Student: Which surface of the target does this nanobody cover? The target is a response regulator transcription factor from Salinibacterium, possibly just one domain of it.

Target sequence: MRLGPTVLLLRRQQDVAADTDALLDAGLTRRQADVLIALARTGGSNNELARELGMSESTVKKHLEGVFRVLQVTSRAAAVLQLRELTG

Starting nanobody: QVQLQESGGGLVQPGGSLRLSCAASGSAVSYYNVGWYRQPPGKQREWVATIYRNGKISYADSVKGRFAISRDNAKNTVYLQMNDLKPEDTAVYYCNAVRGEVQSWGQGTQVTVSS

Computed backbone of the complex, before any changes:
């Protein structure tokens, strides 16, 4: 018996919701949290994140600037590491 | 708007300890993510540690195990306890408070670690 994609999707949705809650608790907006979580998952460029999230590239850049300011980090790599610290 | 004032810097020998204070006024410090940064002589300012408004804490690798950040809401102050100080910790230390798009910096306090 193989547990299908529905079980994996549910576990992913629970992980994302918990990560989002931790980021909101740390002061990010929902959109900033969405961008950071997508960055951590995919490592994508601003253009790739924009396509995934349904935003313009300039909007992604603006959200990442806010993420850097709020989390007190200076790079995408540092932001991803900080997500792990806040959710761990 | 929150205003920040650092204190506690000074001259200390290698292996010594100092406690820096970041006193906030104008708003409750617990509303902010508060970070310590330092600017070594001739170098760019670098992040040291942050205490987030939800109480989570993060440190730069270079200071883990030696530095401890804490918050006292009753005194509206964030502290940086610095132990086992090394010459490379010599810098001006700044605190920074962030809430959304609002950001405030203190004036800085000098820490010098020298024999």
């Amino acid at each position: 018996m193989r547990l299908g994609p529905t079980v994996l999707l549910l576990r992913r949705q629970q992980d994302v919701a918990a990560d989002t809650d931790a980021l909101l608790d740390a002061g990010l907006t929902r959109r900033q949290a969405d961008v950071l979580i997508a960055l951590a998952r995919t490592g994508g460029s601003n253009n790739e994140l924009a396509r995934e999230l349904g935003m313009s590239e300039s909007t992604v850049k603006k959200h990442l600037e806010g993420v850097f300011r709020v989390l007190q980090v200076t790079s995408r790599a540092a932001a991803v590491l900080q997500l792990r610290e806040l959710t761990g | 708007q929150v205003q920040l004032q650092e204190s506690g810097g000074g001259l200390v020998q290698p292996g010594g300890s100092l406690r820096l204070s970041c006193a906030a006024s104008g708003s409750a410090v617990s509303y902010y993510n508060v970070g310590w940064y330092r600017q070594p002589p001739g170098k760019q300012r670098e992040w040291v540690a942050t205490i987030y408004r939800n109480g989570k804490i993060s440190y730069a690798d270079s200071v883990k195990g030696r530095f401890a950040i804490s918050r006292d809401n009753a005194k509206n102050t964030v502290y940086l306890q610095m132990n086992d100080l090394k010459p490379e910790d010599t810098a001006v230390y700044y605190c920074n408070a962030v809430r959304g798009e609002v950001q405030s910096w203190g004036q800085g306090t000098q820490v010098t670690v020298s024999s």

Tutor: It covers the target's helical residues Leu24 to Ala26, Arg69 to Leu71, Gln82 and Leu86, along with loop residues Gly27 and Gln72. Numbering is sequential along each chain and follows no antibody scheme. The structures and outcomes we discuss are computed, so they are plausible but untested by measurement.

Student: The starting nanobody is our first parent, the design to beat. What does Gly100Met in its CDR3 do?

Tutor: Predicted affinity falls sharply. The glycine's backbone hydrogen-bonds to target Arg69, whereas with methionine the model finds no reliable binding arrangement. The loop may need glycine's small size or flexibility.

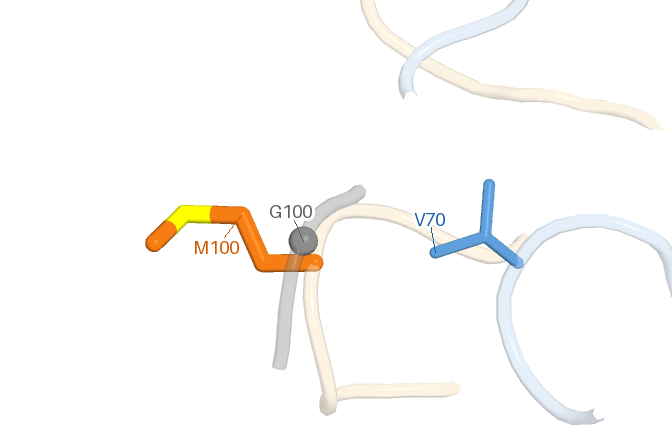
Gly100Met near target Val70, with the old side chain gray, the new one orange and target residues blue. The close-ups each come from a single predicted structure, whose polar contacts are dashed; some don't hold up in repeat predictions, and the text doesn't count them.

Student: And Tyr52Trp, in CDR2?

Tutor: It scores far below the parent. The tyrosine rests against target Ala26, Leu71, Gln82 and Leu86, and hydrogen-bonds to Gln82 and the Leu71 backbone. Tryptophan leaves the placement uncertain, perhaps because it is bulkier and lacks the hydroxyl.

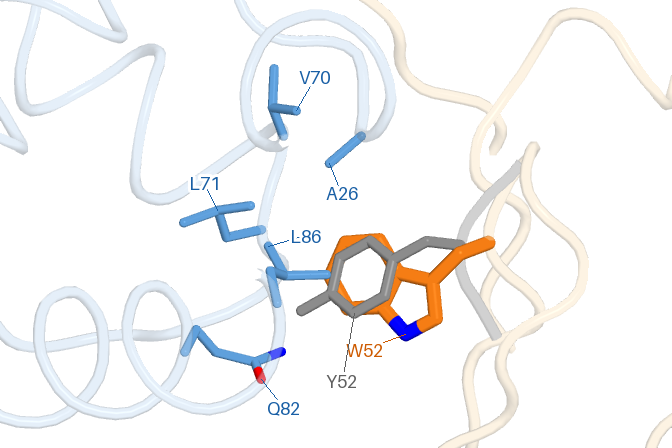
Tyr52Trp among target Ala26, Val70, Leu71, Gln82 and Leu86.

Student: What about Val98Leu, in CDR3?

Tutor: The modelled interface deteriorates badly. Valine lies against target Arg69 and Gln72, but the leucine variant has no dependable docking. Both are hydrophobic, so the compact shape of valine probably matters.

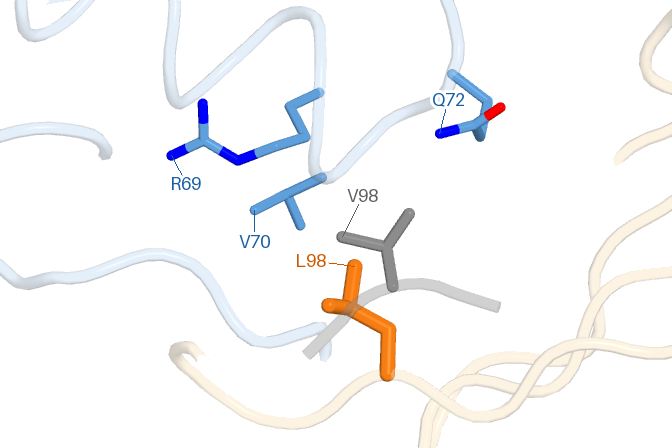
Val98Leu beside target Arg69, Val70 and Gln72.

Student: How does Tyr52Thr + Arg53Phe + Gly100Phe fare?

Tutor: Predicted binding is much weaker, and the complex is poorly defined. The step removes the Tyr52 ring, alters Gly100 and replaces CDR2's Arg53, which hydrogen-bonds to the backbone of target Leu24 and Asp25. A phenylalanine side chain cannot make those bonds, but we cannot apportion the loss among the substitutions.

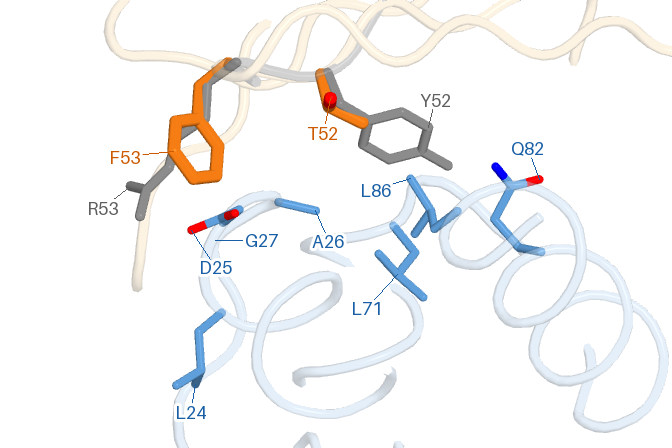
Tyr52Thr and Arg53Phe overlaid on the parent's pose, near target Leu24 to Gly27, Leu71, Gln82 and Leu86.

Student: What happens with Asn33Ser, in CDR1?

Tutor: It is far inferior by the score. Asparagine hydrogen-bonds to the backbone of target Ala26 and Val70, bridging separate stretches of chain. With serine no convincing complex emerges, and it is probably too short to span that gap.

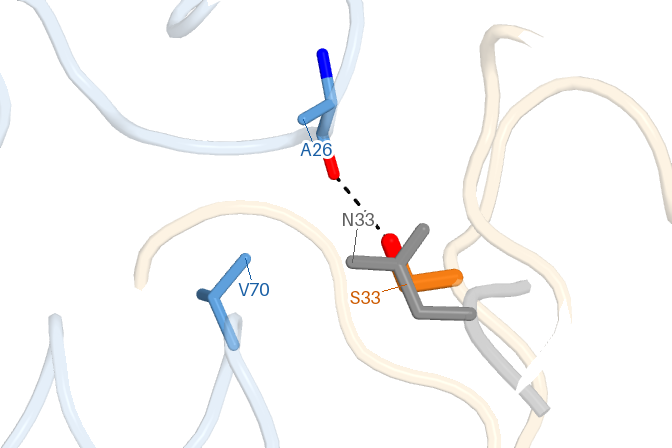
Asn33Ser between target Ala26 and Val70.

Student: And Gly100Pro?

Tutor: Predicted affinity falls. Proline touches target Gly27 and Thr29, but the backbone bond to Arg69 goes, as does binder Glu101's contact with that arginine. Binder Thr50 gains packing against target Gln72. Proline is rigid and has no backbone NH, which may reshape the loop unfavorably.

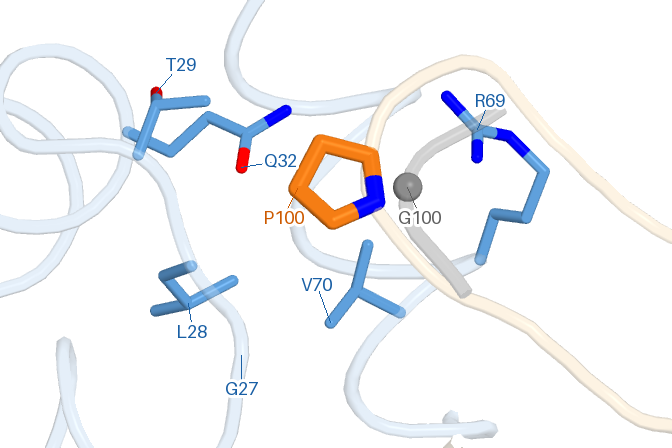
Gly100Pro near target Gly27, Thr29, Gln32, Arg69 and Val70.

Student: What does Val98Glu give?

Tutor: A design that scores well below the parent, with no trustworthy placement. An acid might seem a good replacement for a valine touching target Arg69. Yet glutamate, like leucine, is longer than valine, which again suggests a tight space.

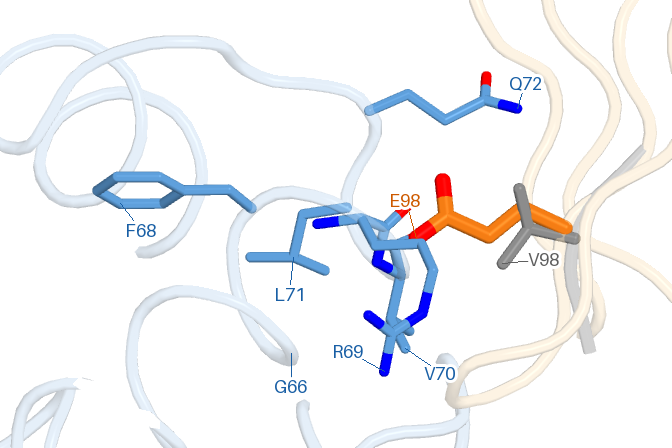
Val98Glu overlaid on the parent's pose, near target Gly66 and Phe68 to Gln72.

Student: How about Thr50Ser, in CDR2?

Tutor: The modelled interface deteriorates. Serine keeps threonine's hydrogen bond to target Gln72, but the backbone of binder Gly35 loses its bond to the same residue. The missing methyl group may have helped fill the space around that glutamine.

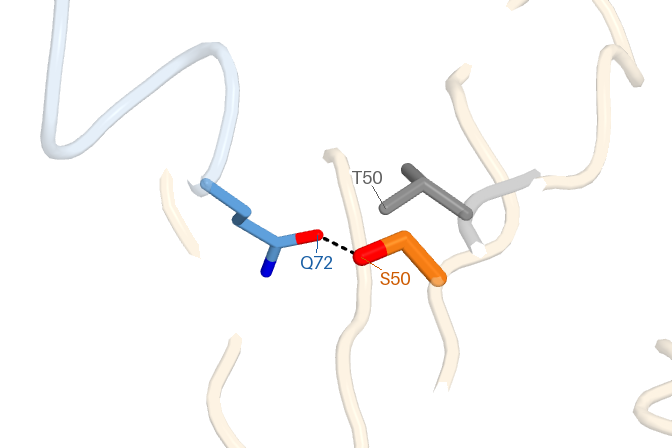
Thr50Ser beside target Gln72.

Student: And Val34Thr, in CDR1?

Tutor: Predicted binding is far weaker. Valine only grazes target Gln72, so direct contacts do not explain why threonine leaves the docking unresolved. This position usually points into a nanobody's core, where a hydroxyl could unsettle the fold.

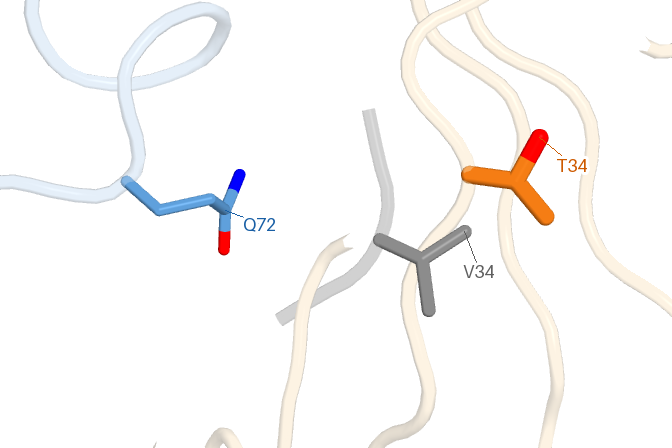
Val34Thr near target Gln72.

Student: What comes of Ala28Ser + Thr50Met + Ser58Arg?

Tutor: Predicted affinity rises, and this becomes the parent. In CDR2, Ser58 hydrogen-bonds only to target Gln82. Arginine keeps that bond, lies along Gln82 and also reaches the backbone of Leu71 and Gln72, whose carbonyls suit its hydrogen-bond donors. Met50 trades threonine's bond to Gln72 for packing, while position 28 in CDR1 makes no lasting contact either way.

Elsewhere, framework Tyr37 gains a hydrogen bond to target Gln72, framework Trp47 settles against it, and binder Arg53 leans on target Asp25. Binder Gly35 and Gly100 lose their backbone bonds to Gln72 and Arg69 respectively, and binder Lys56 leaves target Leu86. The longer side chains plausibly help, but no substitution is isolated.

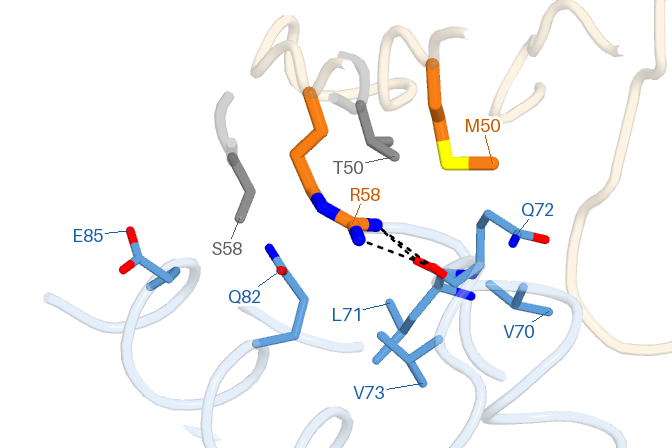
Thr50Met and Ser58Arg near target Val70 to Val73, Gln82 and Glu85.

Student: From that parent, what does Val102Glu in CDR3 do?

Tutor: It is superior by the score and is carried forward. Neither side chain has a steady contact with the target. Binder Trp47 takes over from Tyr37 in hydrogen-bonding to target Gln72, while binder Arg53 and Arg99 lose packing against target Ala26 and Gly27 respectively. These shifts do not clearly explain the gain.

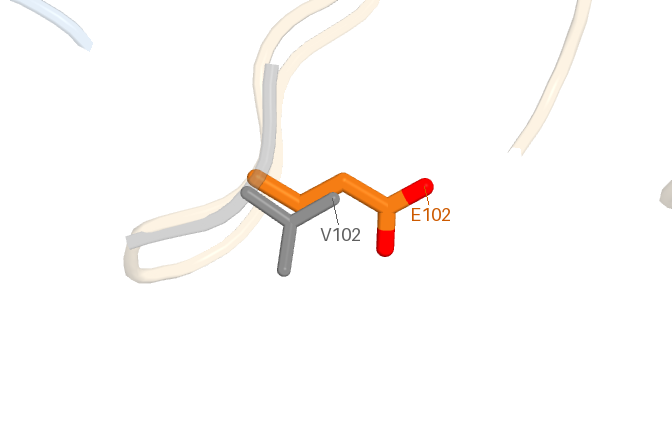
Val102Glu, with no target residue close enough to be drawn.

Student: What about Arg53Lys?

Tutor: Predicted affinity drops steeply. Lysine still touches target Asp25 and Gly27 and bonds to the Leu24 backbone, but loses the bond to the Asp25 backbone. Binder Asn54 gains contact with Asp25, and binder Trp47 loses its bond to target Gln72. Since the charge is unchanged, arginine's broad, forked set of donors seems to be what counts.

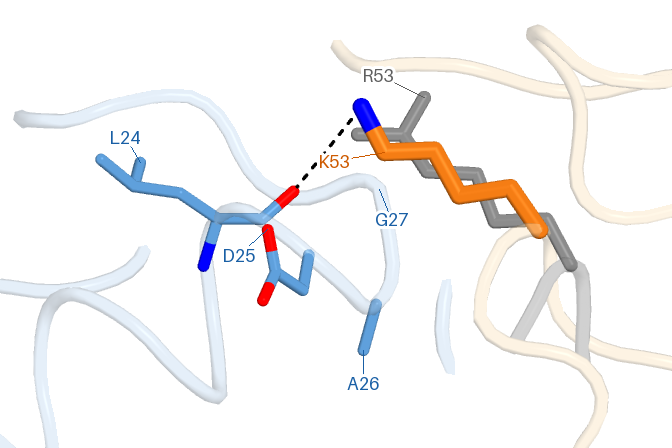
Arg53Lys beside target Leu24, Asp25, Ala26 and Gly27.

Student: How does Gly100Met do in the current parent?

Tutor: Again it scores far below the parent. The glycine's backbone now hydrogen-bonds to target Gln32 and to the backbone of Gly27, and methionine leaves no credible binding mode. So close an approach probably allows little room for a side chain.

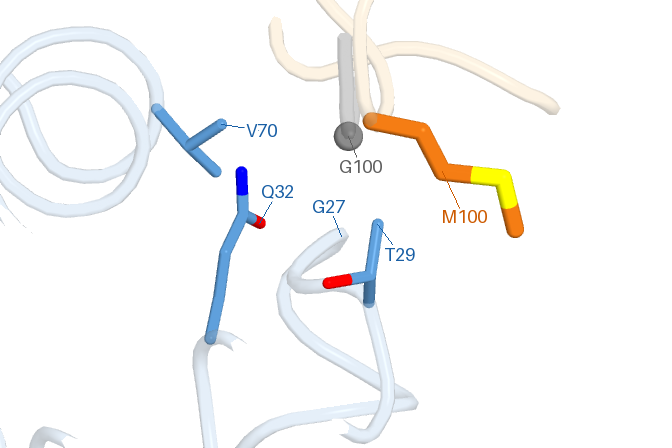
Gly100Met near target Gly27, Thr29, Gln32 and Val70.

Student: And Arg99Val, next door?

Tutor: The modelled interface improves, giving a new parent. Arginine only brushes target Gly27 and Val70, whereas valine sits against Gly27, although binder Gln103 loses contact with target Arg69. A short, branched side chain may fit the surface at that glycine better than a long, charged one.

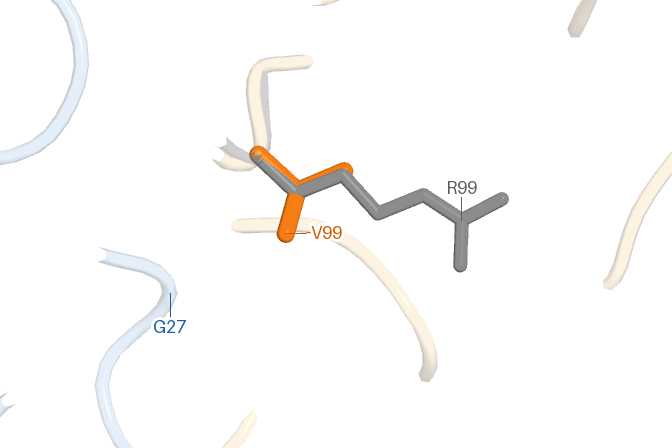
Arg99Val beside target Gly27.

Student: What is the result of Gly35Leu + Met50Leu + Gly100Leu?

Tutor: Predicted binding is much weaker, with no settled orientation. In the parent, CDR1's Gly35 skims target Gln72, Met50 presses against it, and Gly100 bonds to target Gly27 and Gln32. Crowding at either glycine is plausible, and would fit the earlier results at position 100, but the individual effects are unknown.

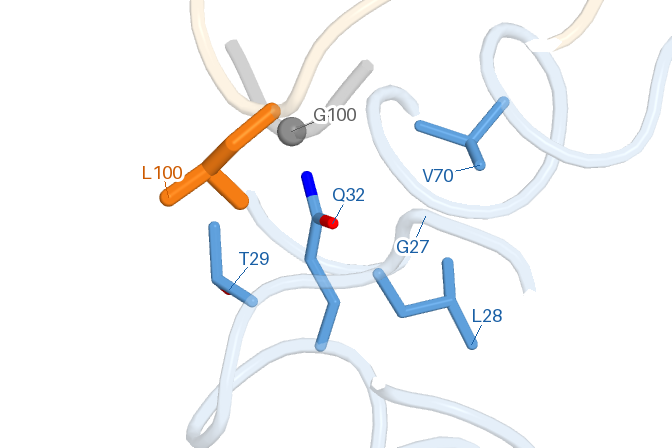
Gly100Leu overlaid on the parent's pose, near target Gly27 to Thr29, Gln32 and Val70.

Student: What about Tyr31His, in CDR1?

Tutor: It scores about level with the parent, which stays. Neither ring makes a persistent contact with the target, which probably explains the indifference.

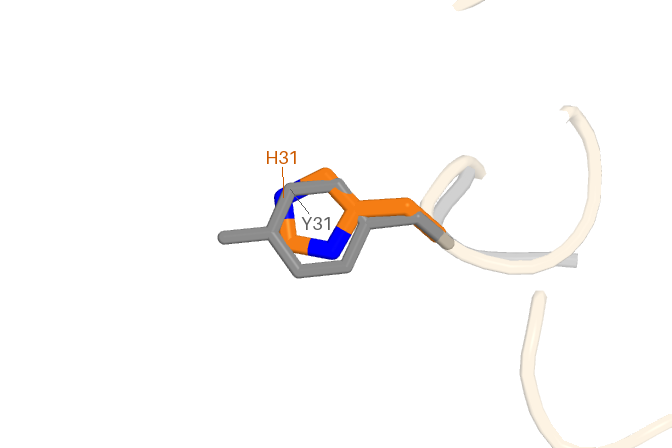
Tyr31His, with no target residue within drawing range.

Student: And Val29Ile, also in CDR1?

Tutor: Predicted affinity is essentially unchanged, so the parent is kept. Neither residue engages the target steadily, and the extra carbon appears to be tolerated.

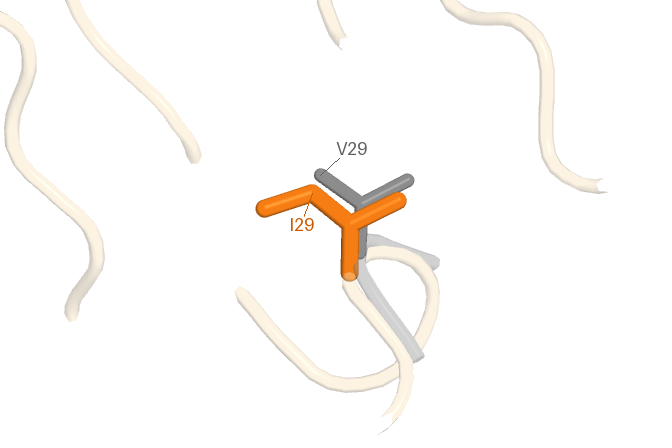
Val29Ile, with no target residue near enough to show.

Student: Which design is best overall?

Tutor: The one carrying Ala28Ser + Thr50Met + Ser58Arg + Arg99Val + Val102Glu. It scores far above the start, and its interface is predicted with confidence.

Its sequence is: QVQLQESGGGLVQPGGSLRLSCAASGSSVSYYNVGWYRQPPGKQREWVAMIYRNGKIRYADSVKGRFAISRDNAKNTVYLQMNDLKPEDTAVYYCNAVVGEEQSWGQGTQVTVSS

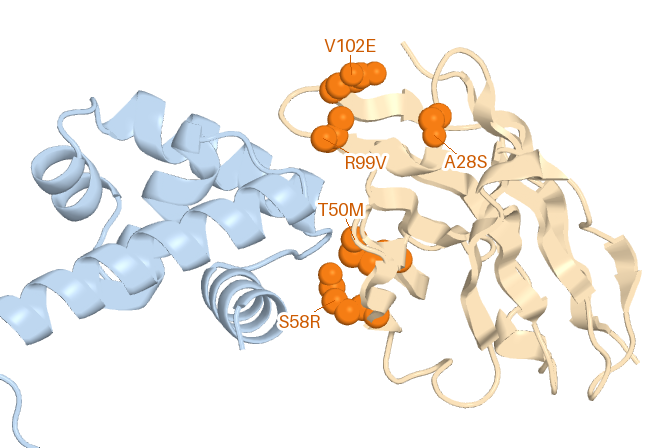
The whole final complex, with the target pale blue, the binder pale orange and side chains that differ from the start as orange spheres.

Student: So what does this target want from a binder?

Tutor: The predictions favor side chains that can bond to its exposed backbone. On the binder, that means Asn33 bridging target Ala26 and Val70, Arg53 reaching Asp25, and Arg58 reaching Leu71 and Gln72. Target Gln72 is enclosed by the binder's Tyr37, Trp47, Met50 and Asn96, although the evidence for Met50 and Arg58 comes from a combined step.

They also favor tyrosine at binder position 52, with its ring against target Ala26, Leu71 and Leu86 and its hydroxyl available to Gln82. CDR3 does best with compact residues: Val98 against target Arg69 and Val70, Val99 against Gly27, and Gly100 bonding through its backbone to Gly27 and Gln32. Beside them, binder Glu101 forms a salt bridge with target Arg69, and glutamate is preferred to valine at 102 for reasons that remain unclear.

The predictions argue against replacing binder Gly100, lengthening Val98, shortening Asn33 or making Val34 polar. Even similar-looking substitutions deserve caution, since Thr50Ser, Tyr52Trp and Arg53Lys all weaken predicted binding.